The target is a late competence development ComFB family protein from Bacillus: MLVNAKEAVMEELFNQYIDQLNMSCLCSRCKEDVLALALNAVKPKYVTDKSKLAYIKAELVDKQKNTSMLVTLAEAARRVNENPHCEQHKKGRG

The starting design is a minibinder of 85 residues: GSIINFFRTILNLLEDNYKDEDNPALKALKDFLRELIENDDEDSEAFRNFDRFRRIADKLKKEYKDDEAIQKIVKTLIRAFKEAQ

A model of the two together, with the target as the first chain:
Amino acid sequence: MLVNAKEAVMEELFNQYIDQLNMSCLCSRCKEDVLALALNAVKPKYVTDKSKLAYIKAELVDKQKNTSMLVTLAEAARRVNENPHCEQHKKGRG
Amino acid sequence: GSIINFFRTILNLLEDNYKDEDNPALKALKDFLRELIENDDEDSEAFRNFDRFRRIADKLKKEYKDDEAIQKIVKTLIRAFKEAQ
Repeated sequence: MLVNAKEAVMEELFNQYIDQLNMSCLCSRCKEDVLALALNAVKPKYVTDKSKLAYIKAELVDKQKNTSMLVTLAEAARRVNENPHCEQHKKGRG
Repeated sequence: GSIINFFRTILNLLEDNYKDEDNPALKALKDFLRELIENDDEDSEAFRNFDRFRRIADKLKKEYKDDEAIQKIVKTLIRAFKEAQ
């Protein structure tokens, strides 16, 4: 199988730390926008072997790598807060 | 508003993951962020003092050159300050 190991880890960290990201809107579109911005801001890590995926996830327990991904999520959340695309919450733009 | 919340998030990450680090530049960064958060005024003198932040950032870039998280924190904070100017 071909997977980007960063997708699984980023989504897991996002869900674990979402209360600390200070998002102004928690709808599914805003959550997806944060994840997309964060994933596009990091180098993907493609693997084809299930054992390599488990190994990479174990490496990301390291506080330095965990912190780096959380900073990326925080920056993504800030950008979505500044310009949300879920128009049902911001009707005033007309 | 949102930039102060971002600074609060960054400070919390530093306090959680670098609590036992006694490097003076890292301590200076934490203190600088606390100042910005406690004053809660994007027009404050501290917030507009990019020179002070830049000196702290330059030291961190050198002293933590192999620390991906610190390098990203510095880069992201520089960007946030430039956008708020």

The site lies mainly along a helical stretch of the target, where the nonpolar L70, V71 and A74 sit between K63, Q64, T67 and S68 at one end and the charged E75, R78, R79 and E82 at the other. Target Q20 and N22 form a polar edge. The binder meets this surface chiefly with its first and fourth helices. All structures and outcomes here come from computation, and none reflects a measured affinity.

The first candidate combines F to L at position 6, L to Y at position 13 and E to D at position 68: probably a far worse binder. In the starting design, F6 lies against target A74, E75 and R78, L13 covers target L70 and V71, and E68 hydrogen-bonds to target S68. The variant cannot be placed reliably on the target, so its contacts offer no explanation.

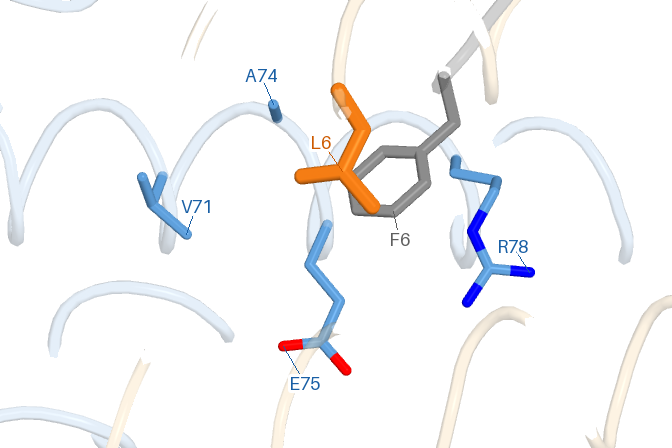
F to L at position 6 near target V71, A74, E75 and R78, with the old side chain gray, the new one orange and target residues blue. Here and below, any dashes link polar atoms that lie close in one sampled model; the text goes by what most predictions agree on, which may be fewer bonds.

A variant with I to F at position 3 and K to S at position 72 is compared with the running best, still the starting design, and its predicted binding is worse. F3 reaches target R78, where I3 had no lasting partner. S72, however, only touches target S68, giving up the lysine's hydrogen bonds to target S68 and T72 and its contact with V71. Shortening this side chain may cost more than the new ring supplies.

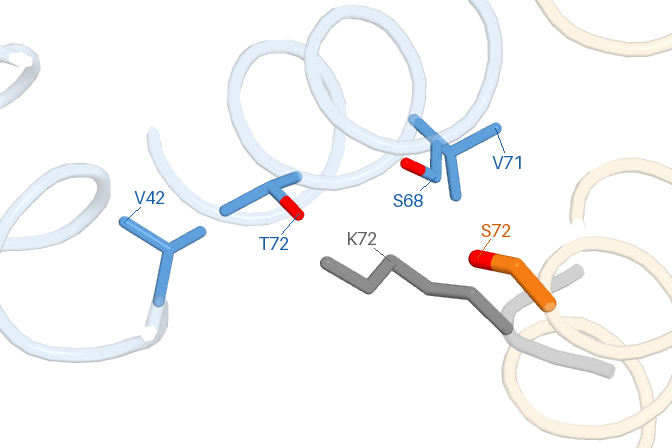
K to S at position 72, with target V42, S68, V71 and T72.

The candidate pairing I to F at position 3 with N to F at position 17 is predicted to bind more strongly. F3 again meets target R78. Farther along the first helix, F17 trades the asparagine's hydrogen bond to target T67 for a seat among target Y17, K63 and L70, whose ring and aliphatic carbons plausibly suit an aromatic group. Neither substitution is isolated, and both enter the running best.

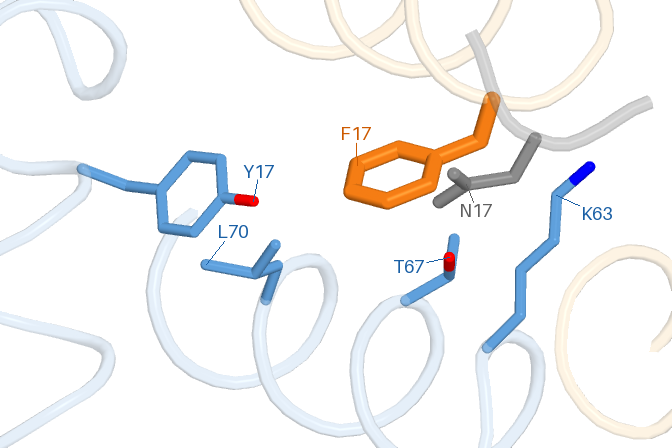
N to F at position 17, with target Y17, K63, T67 and L70.

Consider T to S at position 9, A to G at position 69 and R to E at position 79. Together they help predicted binding, and all are carried forward. S9 keeps the hydrogen bonds to target N22 and the Q20 backbone and adds one to the backbone of target L21. G69 only grazes target Q64 and T67, where alanine rested. Binder E79 replaces a salt bridge to target E75 with a like-charge pairing, but removes a positive charge from beside target R79. The source of the gain is unresolved.

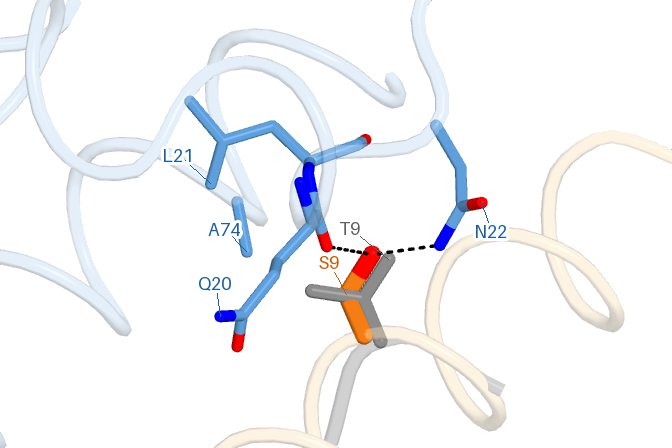
T to S at position 9, with target Q20, L21, N22 and A74.

The predicted outcome of L to F at position 13 with E to Y at position 83 is essentially no change. F13 retains target L70 and V71 and extends to A74, while Y83 forfeits salt bridges to target R78 and R79. A gain and a loss may cancel, and the running best stands.

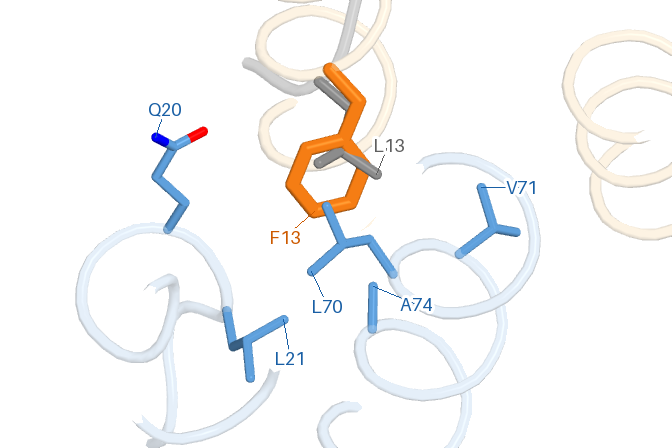
L to F at position 13, with target Q20, L21, L70, V71 and A74.

F to L at position 3 with F to W at position 6: a worse binder, by prediction. L3 still touches target R78, and W6 keeps target A74 and R78 but loses E75. The indole may be too bulky here, or leucine may cover the arginine less well than a ring does.

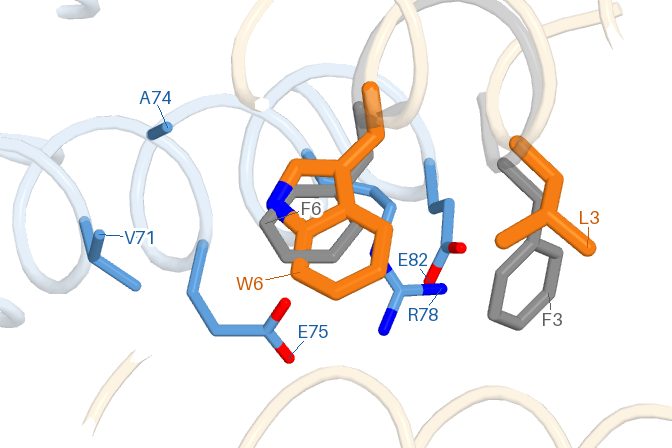
F to W at position 6 and F to L at position 3, with target V71, A74, E75, R78 and E82.

Set against the running best, F to D at position 6 is computed to bind far worse. Aspartate forms a salt bridge with target R78 but leaves target A74 and E75, and binder E83 loses its bridge to target R79. An ion pair is apparently a poor exchange for nonpolar cover, perhaps because the carboxylate must shed water near an acidic neighbour.

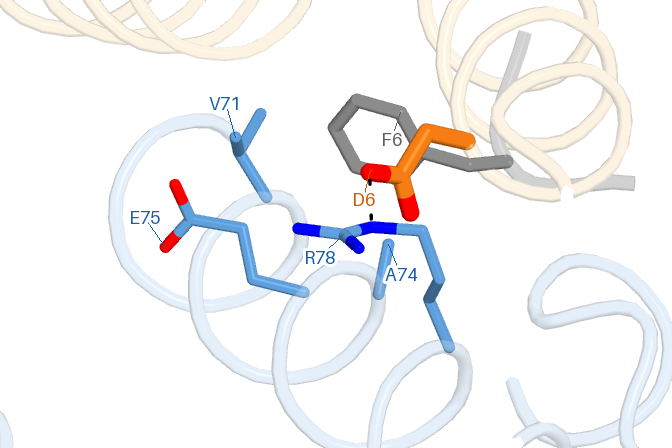
F to D at position 6, with target V71, A74, E75 and R78.

The candidate with only F to L at position 6 is expected to bind more strongly, and becomes the running best. Leucine stays against target A74 and R78 and no longer meets E75. Tryptophan has those same partners, so contacts alone do not explain the gain, though a compact nonpolar side chain may simply fit better. The first candidate's large loss therefore probably involves its substitutions at position 13 or 68.

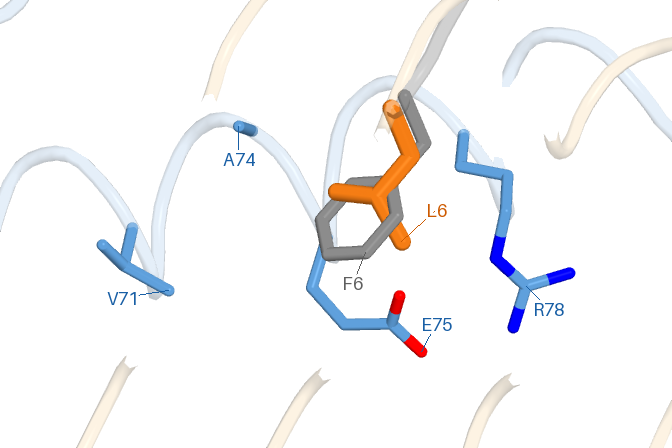
F to L at position 6, with target V71, A74, E75 and R78.

Take N to T at position 12. It leaves predicted binding about the same and is not kept. Threonine settles against target Q20, which asparagine only brushes, but this contact at the edge seems to add little.

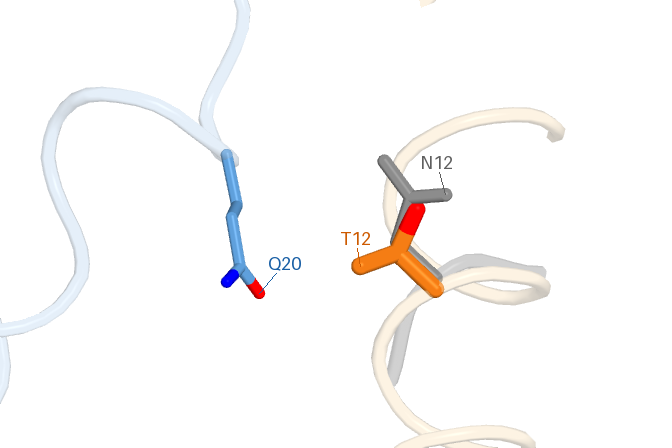
N to T at position 12, with target Q20.

For N to Q at position 5, the modelled result is no real change in engagement. The longer amide preserves both the contact and the backbone hydrogen bond with target N22, and the running best retains asparagine.

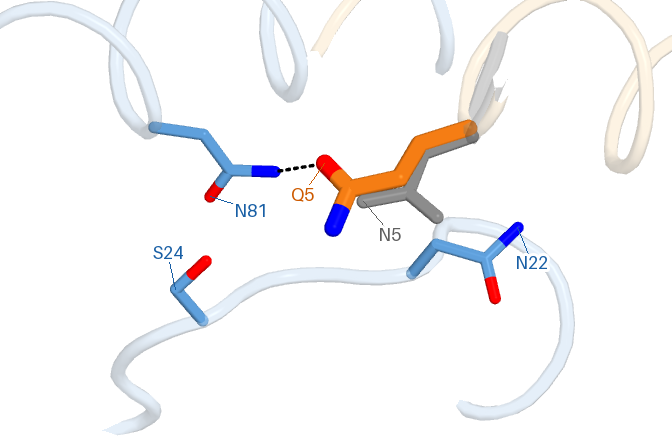
N to Q at position 5, with target N22, S24 and N81.

K to E at position 27 with E to S at position 42: probably a neutral change, and not carried forward. These residues lie in the binder's second helix and a loop, and neither engages the target consistently before or after.

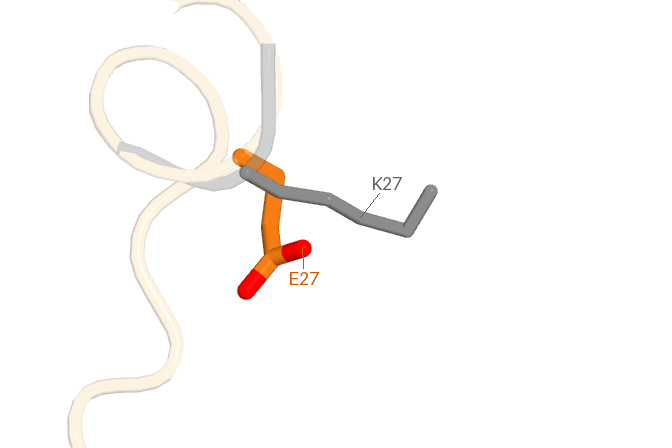
K to E at position 27, with no target residue near enough to draw.

When D to P at position 16 is weighed against the running best, its predicted binding is worse. The aspartate's hydrogen bond to target Q20 disappears, neighbouring F17 loses target N66 and L70, and binder E21 loses a salt bridge to target K63. Proline lacks the backbone NH that a helix uses, so it may also distort this end of the first helix.

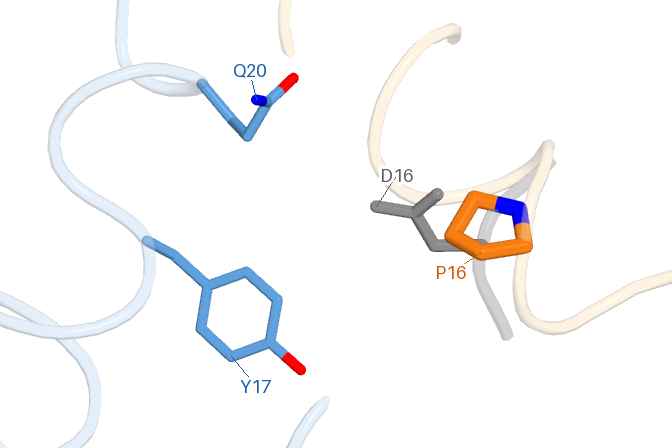
D to P at position 16, with target Y17 and Q20.

A candidate with S to A at position 2, L to I at position 13 and E to S at position 42 is predicted to bind about as strongly as the running best, which stays. A2 touches target E82 without the serine's hydrogen bond. I13 keeps target L70 and V71 and adds T67, while position 42 remains uninvolved. Position 13 appears to accept several nonpolar shapes.

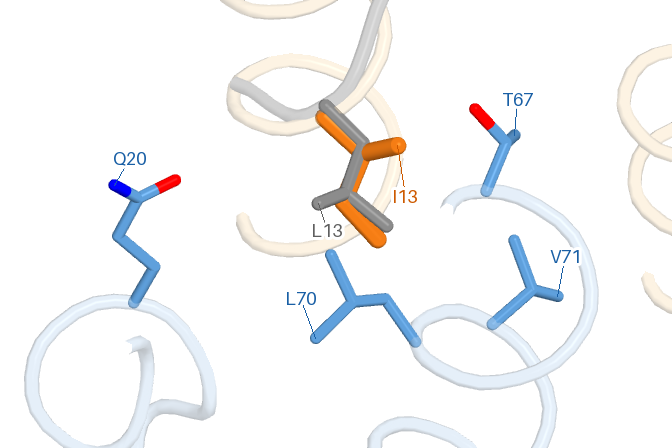
L to I at position 13, with target Q20, T67, L70 and V71.

Now consider Y to H at position 18 with E to K at position 68. The pair greatly hurts predicted binding. Y18, in a binder loop, lies against target K63 and T67, and histidine holds neither. In the fourth helix, E68 forms a salt bridge with target K65, which lysine cannot replace. Binder E21 also loses its bridge to target K63, so either substitution may contribute to loosening this end of the interface.

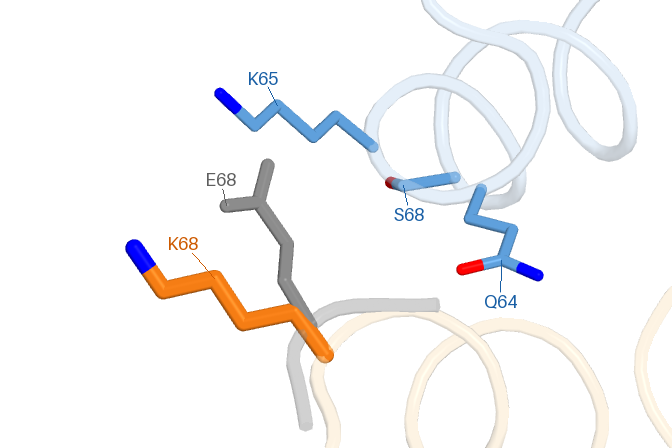
E to K at position 68, with target Q64, K65 and S68.

The computed effect of F to Q at position 3, F to L at position 17 and G to E at position 69 is a loss of engagement. Q3 scarcely reaches target R78, whereas L17 retains target Y17, K63 and L70. E69 makes new contacts with target K65, T67 and S68 but lacks the glycine's main-chain hydrogen bond to target Q64. Losing the ring at position 3 or the close backbone approach could be responsible.

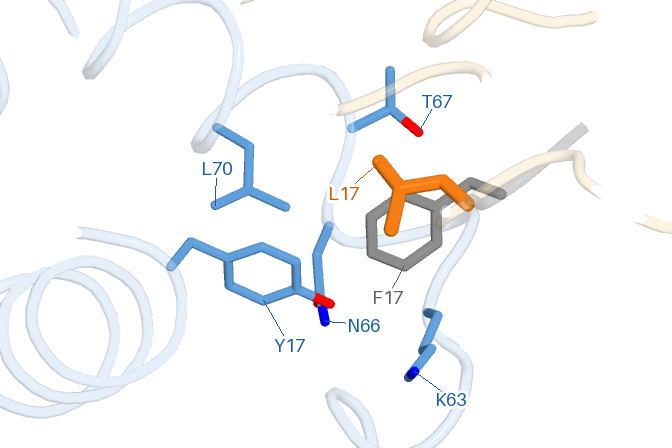
F to L at position 17, with target Y17, K63, N66, T67 and L70.

F to Y at position 3, R to E at position 8 and F to L at position 17: probably neutral, and not adopted. Y3 keeps a ring against target R78, and position 8 only skims target N22 with either charge. L17 here meets target Y17 and T67, leaving K63, N66 and L70. Its apparent tolerance suggests that the preceding loss owes more to position 3 or 69.

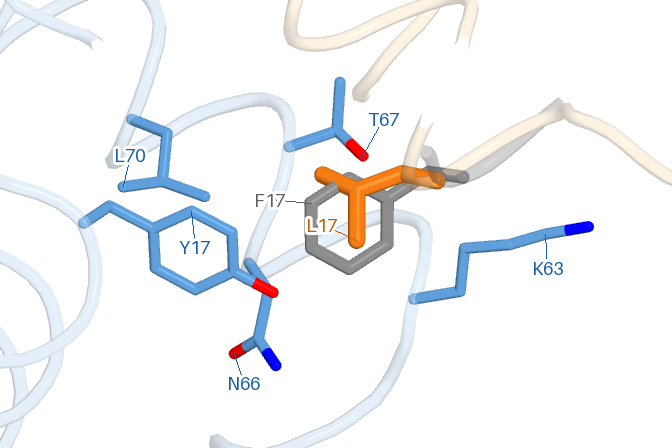
F to L at position 17, beside target Y17, K63, N66, T67 and L70.

The variant with Y to Q at position 18 and D to A at position 67 is judged against the running best, and its modelled binding is worse. A67 touches target Q64 as aspartate does, but Q18 abandons target K63 and T67. The links from binder D16 to target Q20 and from binder E21 to target K63 also go. Both candidates that remove Y18 lose ground, which implicates the tyrosine without isolating it.

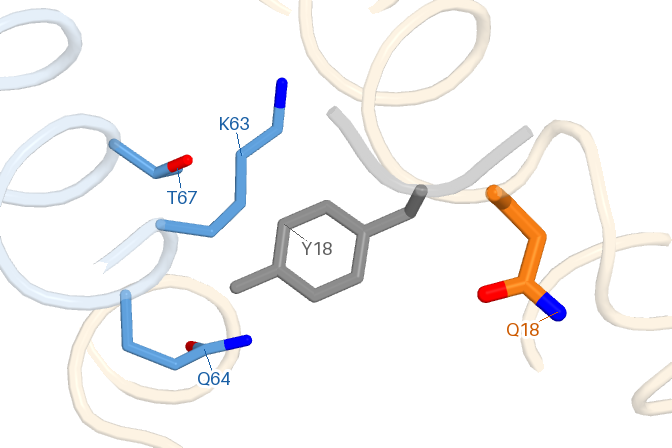
Y to Q at position 18, with target K63, Q64 and T67.

The variant with S to K at position 2 is expected to bind about as strongly, and is not kept. Lysine stays in contact with target E82, loses the hydrogen bond and brings a positive charge near target R78. So close to the chain's end, there may be enough freedom to absorb this.

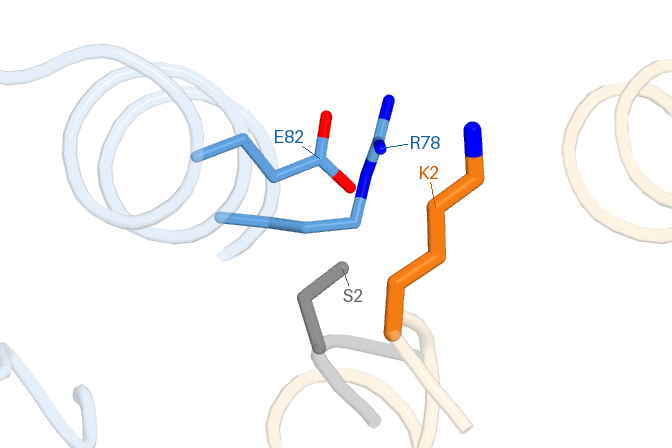
S to K at position 2, with target R78 and E82.

The best design overall carries I to F at position 3, F to L at position 6, T to S at position 9, N to F at position 17, A to G at position 69 and R to E at position 79. Its interface is modelled with confidence, and it is predicted to bind far better than the start.

Its sequence is: GSFINLFRSILNLLEDFYKDEDNPALKALKDFLRELIENDDEDSEAFRNFDRFRRIADKLKKEYKDDEGIQKIVKTLIEAFKEAQ

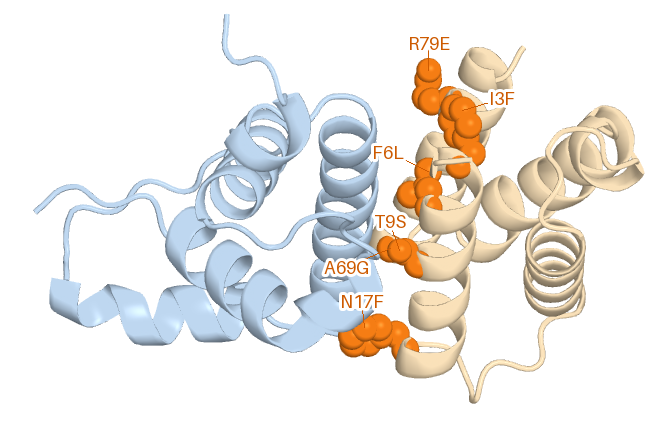
The whole final complex, with the target pale blue, the binder pale orange and side chains that differ from the start as orange spheres.

The predictions favor a binder whose first helix lays nonpolar side chains along the target. The clearest preference is for leucine at position 6, against target A74 and R78. Position 13 suits leucine, isoleucine or phenylalanine over target L70 and V71. Combined substitutions suggest an aromatic ring at position 3 against target R78, phenylalanine or leucine at position 17 beside target Y17, and tyrosine at position 18 against target K63 and T67.

Around this core, the favored designs keep hydrogen bonds from S9 and D16 to the target's Q20 and N22 edge, acidic E21 and E68 opposite target K63 and K65, glycine at position 69, and the long K72 across target V71. Positions 2, 5, 8 and 12 appear permissive. The predictions argue directly against aspartate at position 6 and proline at position 16. With less certainty, they also disfavor tryptophan at position 6, removing the ring at position 3, replacing Y18, shortening K72 and reversing the charge at position 68.